# Reading a nanobody interface on bacterial CheW, mutation by mutation

The nanobody covers a mostly β-strand surface of CheW, a bacterial chemotaxis coupling protein. Hydrophobic side chains alternate with glutamates and arginines here, with loops and a bit of helix around the rim. Every structure below is a model, and every effect on binding is computed from those models rather than measured.

CheW: MSDITTLQYLTFALGEEVFALETGCVREVIELVPVTRIPKTPPFMRGVINLRGHAVPVVDLRIKFDMPTAHDTVNTCIIIVDVEVEGENCYMGAIVDSVREVFEMTSDQINPPPRMGTSIRADFIRGMGKQNEEFIMILDIGKVFSQEELALVLEKEGTEA

Starting nanobody: QVQLQESGGGLVQAGGSLRLSCTVSGRISIPATMGWFRQAAGKGREFVAAMRWLFGTTYHTDSVKGRFTISKDSAKNTMYLQMNSLKPEDTAVYYCAHQRSSGIDVDDEYYYNWGQGTQVTVSS

Numbering is sequential along each chain, with no antibody scheme. Mutations are always in the nanobody, and each candidate is built on and compared with the incumbent, the best design so far.

At the start, the nanobody's CDR3 runs along CheW E28 to E31, while its CDR2 rests on a greasy patch around CheW L10 and V102.

## 1. I30P

I30P is predicted to be a worse binder. The CDR1 isoleucine packs against CheW I30, E31 and C77, whereas the proline version finds no reliable pose. Proline restricts the backbone and may bend the loop unhelpfully. The starting design stays.

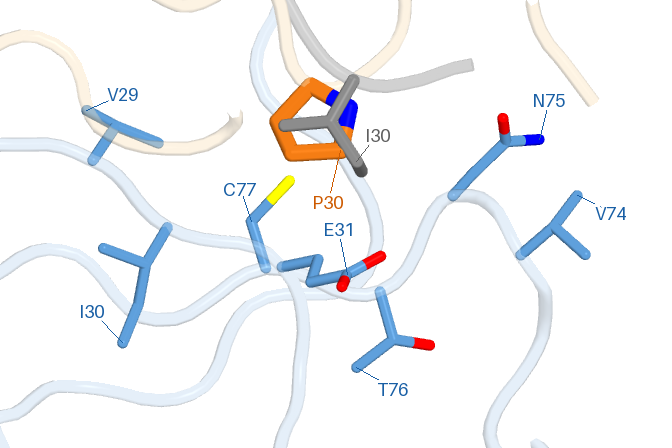
I30P near CheW I30, E31 and C77, with the old side chain gray, the new one orange and target residues blue. In every panel, a dashed line is a polar contact in that particular model; the description keeps to bonds found in a majority of the models.

## 2. Q99L+I104L

Against CheW, the Q99L+I104L form is predicted to perform far better, and it becomes the incumbent. In CDR3, Q99 only grazes CheW R52, and neither I104 nor either new leucine keeps a steady contact. Elsewhere, nanobody R27 gains a hydrogen bond to CheW N75, and nanobody D105 loses its salt bridge to CheW R52. These contacts don't explain so large a gain, though a change in loop shape might.

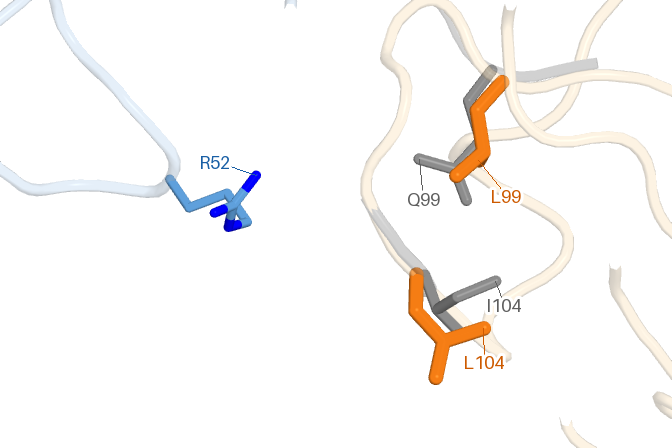
Q99L+I104L, with CheW R52.

## 3. R52S+G103R+Y112D

With R52S+G103R+Y112D, the nanobody is expected to bind more strongly, so all three carry forward. CDR2 position 52 gives up a hydrogen bond to the backbone of CheW R27, and position 112 makes no steady contact before or after.

In CDR3, G103 merely brushes CheW E28, while R103 forms a salt bridge with it and packs against CheW R52, despite the like charge. Nanobody P31 also takes over from its neighbor I30 in packing on CheW V29, I30 and C77. The salt bridge is a plausible contributor, but it isn't tested alone.

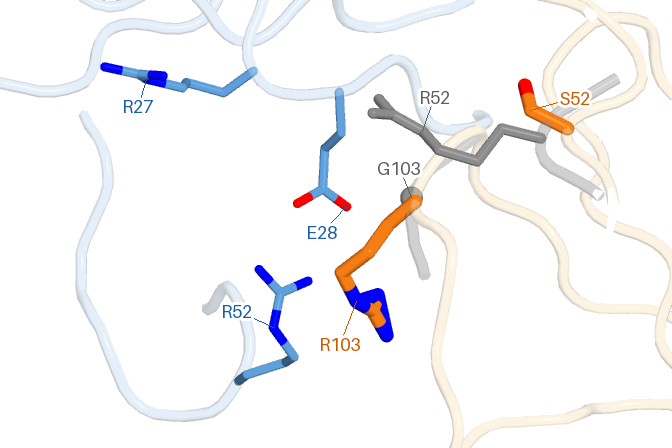
G103R and R52S, with CheW R27, E28 and R52.

## 4. L54V+R100W+S102F

L54V+R100W+S102F comes out as a far worse binder in the model. In the incumbent, L54 sits on the hydrophobic patch, R100 makes a salt bridge to CheW E31, and S102 hydrogen-bonds to the backbone of CheW V29. The mutant has no dependable pose. Losing the charge pair or crowding the strand with aromatics could each be responsible.

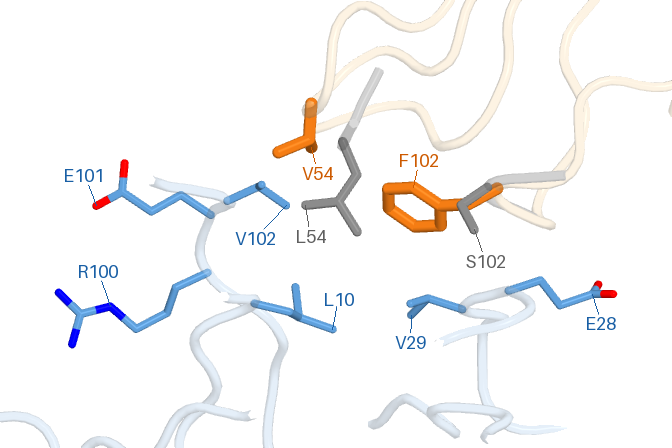
L54V and S102F laid onto the earlier design's pose, with CheW L10, E28, V29 and V102.

## 5. S101G

The S101G form is predicted to do far worse than the incumbent. The CDR3 serine hydrogen-bonds to CheW E28, while glycine only skims CheW V29 and I30. Nanobody S29 also stops packing on CheW E31. As a lone mutation, this is good evidence that the serine matters, probably because its hydroxyl suits the carboxylate, though glycine may also loosen the loop.

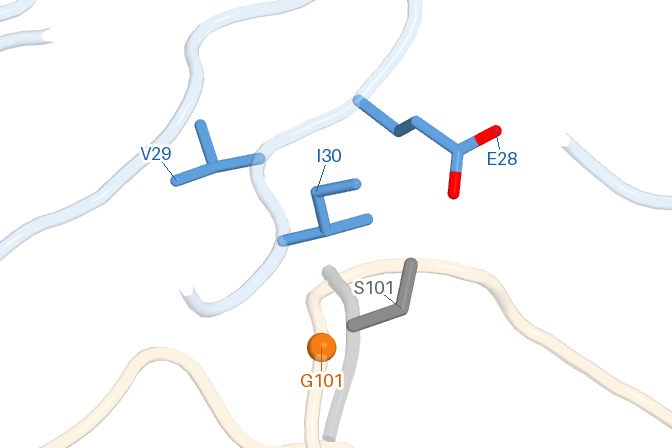
S101G beside CheW E28, V29 and I30.

## 6. I30F+S102D+R103S

Make I30F+S102D+R103S and binding should be much weaker, with no trustworthy pose in the model. The incumbent's I30 touches CheW V99, its S102 pairs with the target strand, and its R103 bridges to CheW E28. Removing a positive charge and adding a negative one near that glutamate looks unfavorable, but the phenylalanine may share the blame.

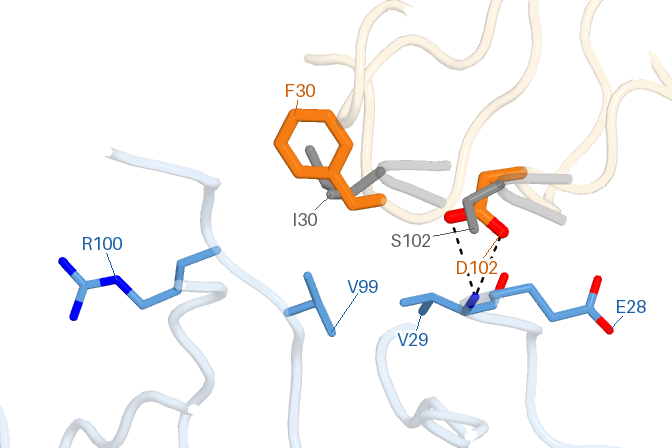
S102D and I30F, with CheW E28, V29, V99 and R100.

## 7. P31L

P31L is predicted to make a worse binder. The CDR1 proline packs on CheW V29, I30 and C77, and leucine trades C77 for E31. Meanwhile, nanobody S29 loses its hydrogen bond and packing with CheW E31, and nanobody R100 loses its packing there too. The compact ring probably leaves room for these neighbors to reach the glutamate.

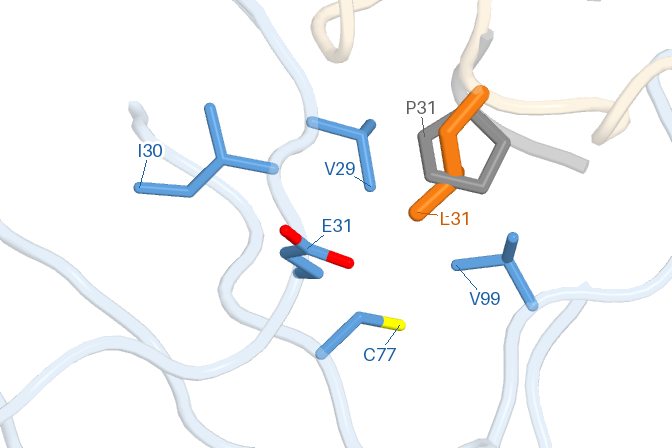
P31L among CheW V29, I30, E31 and C77.

## 8. F55I+S101T+S102G

Against CheW, F55I+S101T+S102G performs far worse in the prediction, and the pose shifts. CDR2 position 55 moves from CheW T23, V29 and V102 to L10, V26 and E28. T101 pairs with the backbone of CheW E31 instead of bonding to E28, and G102 loses the hydrogen bonds to CheW V29. CDR3 seems to have slipped along the strand, and its new contacts apparently don't compensate.

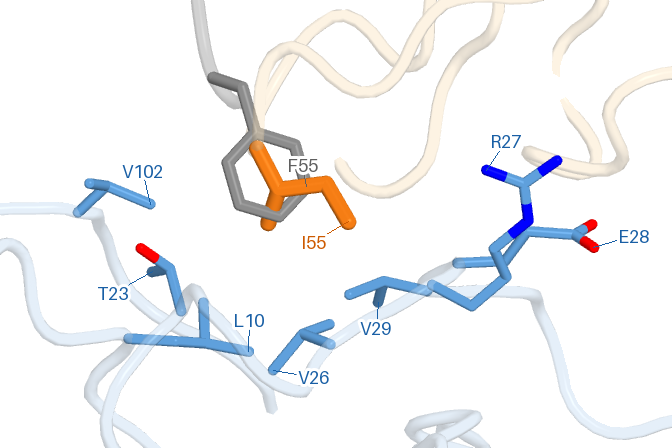
F55I, with CheW L10, T23, V26, E28, V29 and V102.

## 9. I30K

If the nanobody carries I30K, it is expected to bind more strongly, which makes this the new incumbent. Lysine keeps the isoleucine's packing on CheW V99 and adds a hydrogen bond to the backbone of CheW R100, although nanobody L54 loses contact with CheW E101. The site seems to suit a side chain with a greasy stem and a donor at its tip.

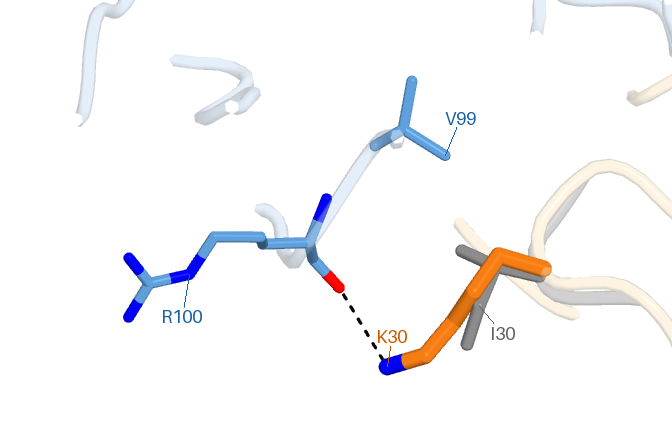
I30K next to CheW V99 and R100.

## 10. S29G+S101Y+R103S

For S29G+S101Y+R103S, the prediction is a far worse binder. G29 in CDR1 loses the hydrogen bond to CheW E31. Y101 lies against CheW I30 and R52 instead of bonding to E28, and S103 offers that glutamate a hydrogen bond in place of a salt bridge. Weaker pairing with both glutamates is a likely cause.

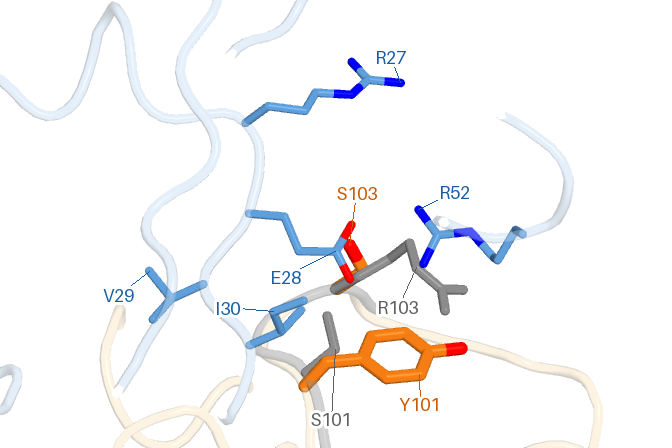
R103S and S101Y, with CheW E28, I30 and R52.

## 11. S101A+R103N+Y110N

The S101A+R103N+Y110N form is computed to perform far worse. A101 packs on CheW I30 but has no hydroxyl for E28, and N103 touches E28 without a charge to pair with it. In CDR3, N110 also barely reaches CheW R52, which the tyrosine packs against. Losing the polar grip on E28 fits candidate 5, though these mutations can't be separated.

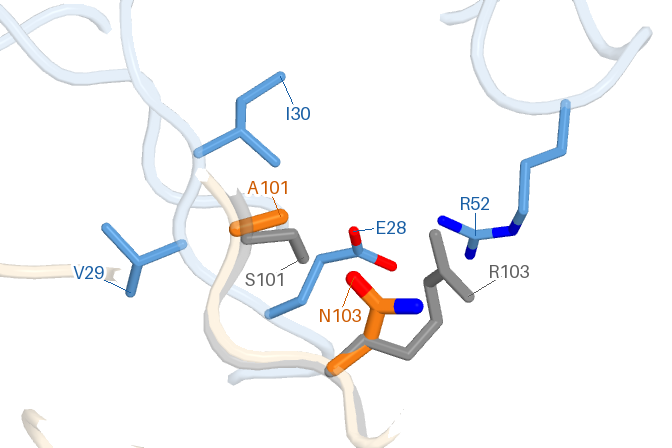
R103N and S101A, with CheW E28, I30 and R52.

## 12. K30I+F55L

With K30I+F55L, predicted binding is much weaker. Restoring isoleucine removes the hydrogen bond to the CheW R100 backbone. L55 hardly reaches CheW V102, whereas phenylalanine spans T23, V29 and V102, and nanobody L54 loses V102 too. Candidate 9 shows that the reversion has a cost, and the larger drop here suggests that the ring matters as well.

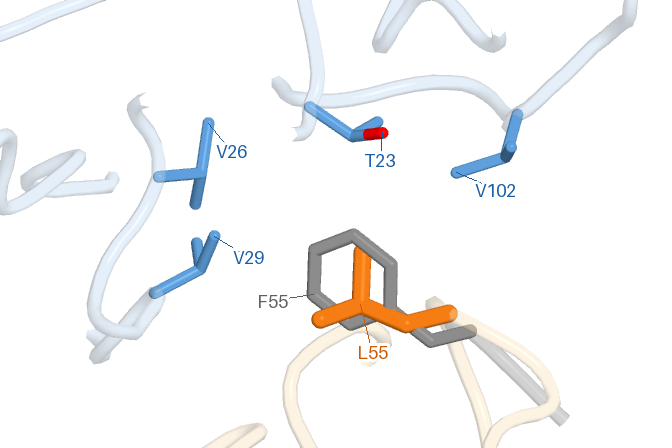
F55L, with CheW T23, V26, V29 and V102.

## 13. L54V+R100S

L54V+R100S is modelled as a worse binder. Leucine packs on CheW L10, V29, V99 and V102, but the shorter valine only grazes the patch. S100 still touches CheW E31, without the salt bridge. Either loss could account for the decline.

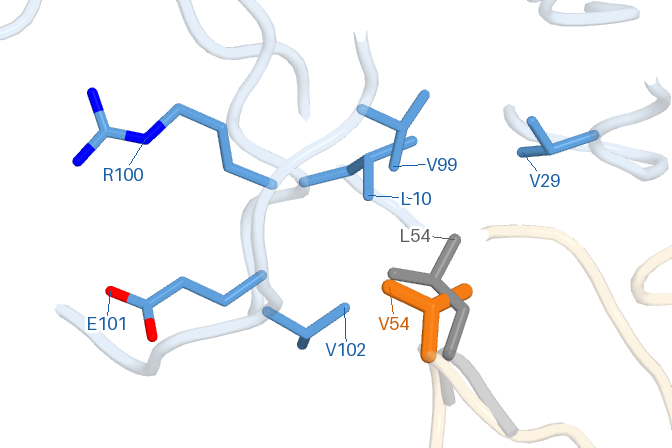
L54V over CheW L10, V29, V99 and V102.

## 14. R27F

The R27F form is predicted to perform on a par with the incumbent, which stays. This CDR1 arginine packs on CheW V74 and hydrogen-bonds to its backbone, and phenylalanine keeps only the packing. That bond seems dispensable, or else the ring makes up for it.

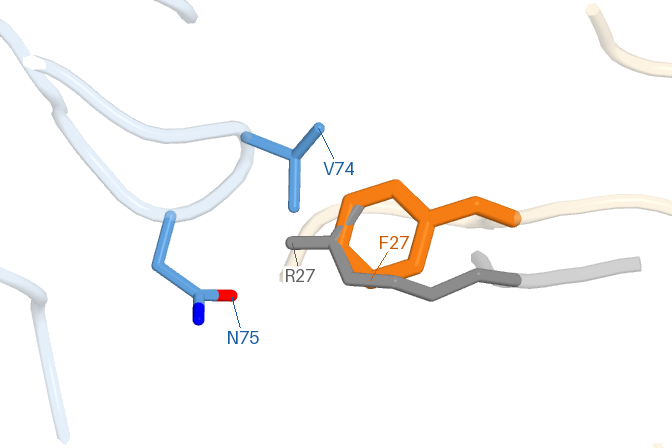
R27F near CheW V74 and N75.

## 15. R27Y+F55H

Introduce R27Y+F55H and the nanobody is expected to bind far less strongly. Y27 scarcely touches CheW V74, and H55 keeps CheW V102 but loses T23 and V29. Since position 27 tolerates phenylalanine, the smaller, more polar histidine is the likelier culprit, though tyrosine isn't tested alone.

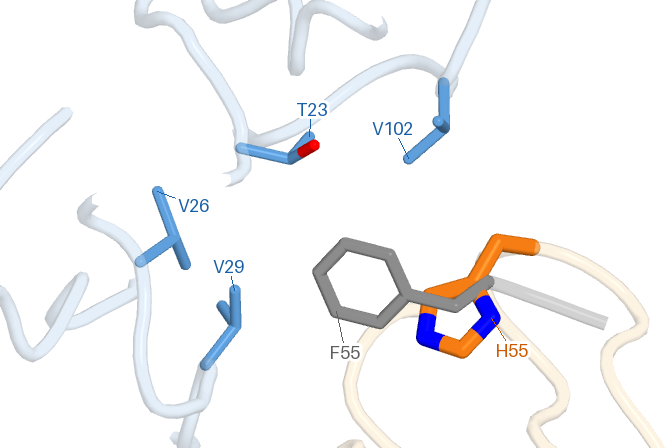
F55H, with CheW T23, V26, V29 and V102.

## 16. R27Y+P31H+S101M

R27Y+P31H+S101M yields a far worse binder by prediction. With no convincing pose, there are no new contacts to read. The mutations replace the arginine at CheW V74, the proline against CheW C77 and the serine at CheW E28. The last two are already sensitive on their own, so trouble there is plausible.

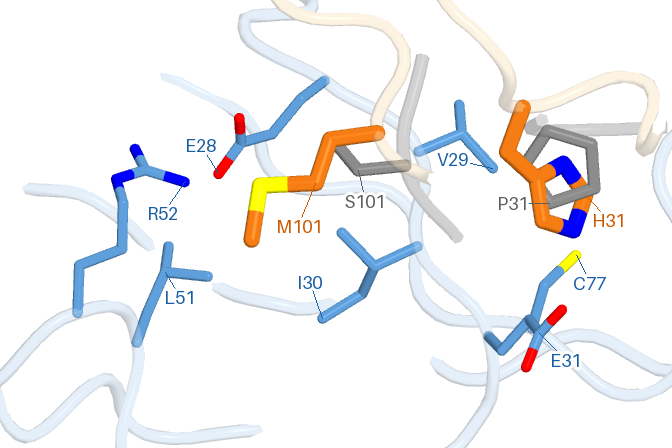
P31H and S101M, with CheW E28, V29, I30, E31 and C77.

## 17. P31L+R100H+R103E

Against CheW, P31L+R100H+R103E is predicted to fare far worse, again without a settled pose. Besides replacing the well-packed proline, it removes the arginines that pair with CheW E31 and E28. Histidine is mostly neutral, and E103 would probably repel CheW E28.

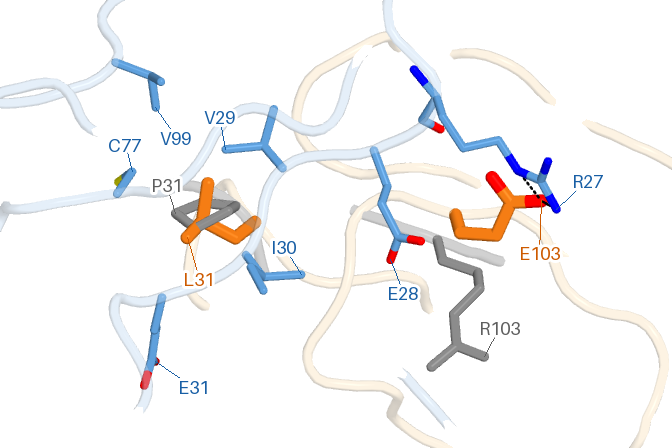
P31L and R103E, with CheW E28, V29, I30, E31 and C77.

## What CheW wants from a binder

The best design is candidate 9, which carries I30K+R52S+Q99L+G103R+I104L+Y112D. It is predicted to bind far better than the start, with a confidently modelled interface.

Final nanobody: QVQLQESGGGLVQAGGSLRLSCTVSGRISKPATMGWFRQAAGKGREFVAAMSWLFGTTYHTDSVKGRFTISKDSAKNTMYLQMNSLKPEDTAVYYCAHLRSSRLDVDDEYYDNWGQGTQVTVSS

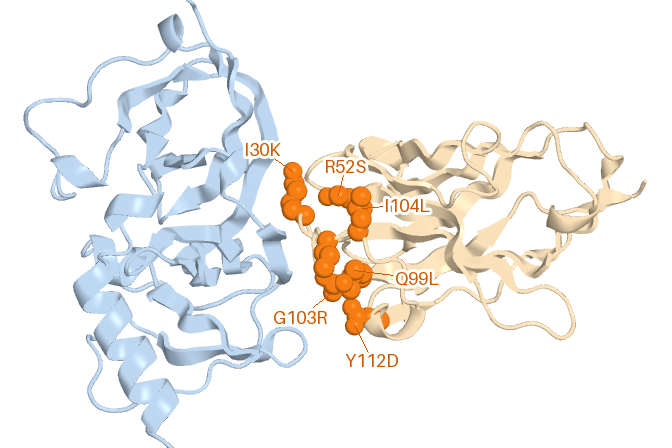
The final complex, with CheW pale blue, the nanobody pale orange and side chains that differ from the start as orange spheres.

The predictions favor a CDR3 that pairs with the backbone of CheW V29 through S102 and satisfies the flanking glutamates. Nanobody S101 and R103 serve CheW E28, while nanobody R100 and S29 serve CheW E31.

In CDR1, they favor a compact P31 against CheW V29, I30 and C77, and a long donor, K30, reaching the CheW R100 backbone. Position 27 accepts arginine or phenylalanine. In CDR2, they favor full-sized hydrophobes, L54 and F55, over CheW L10, V29 and V102. The CDR3 leucines at 99 and 104 are worth keeping as a pair, despite making no steady contact.

The evidence is cleanest for nanobody K30, P31 and S101, and the rest leans mostly on combined mutations. On these predictions, avoid replacing S101, putting proline at 30 or bulk at 31, shrinking the CDR2 hydrophobes, or placing acidic side chains near CheW E28.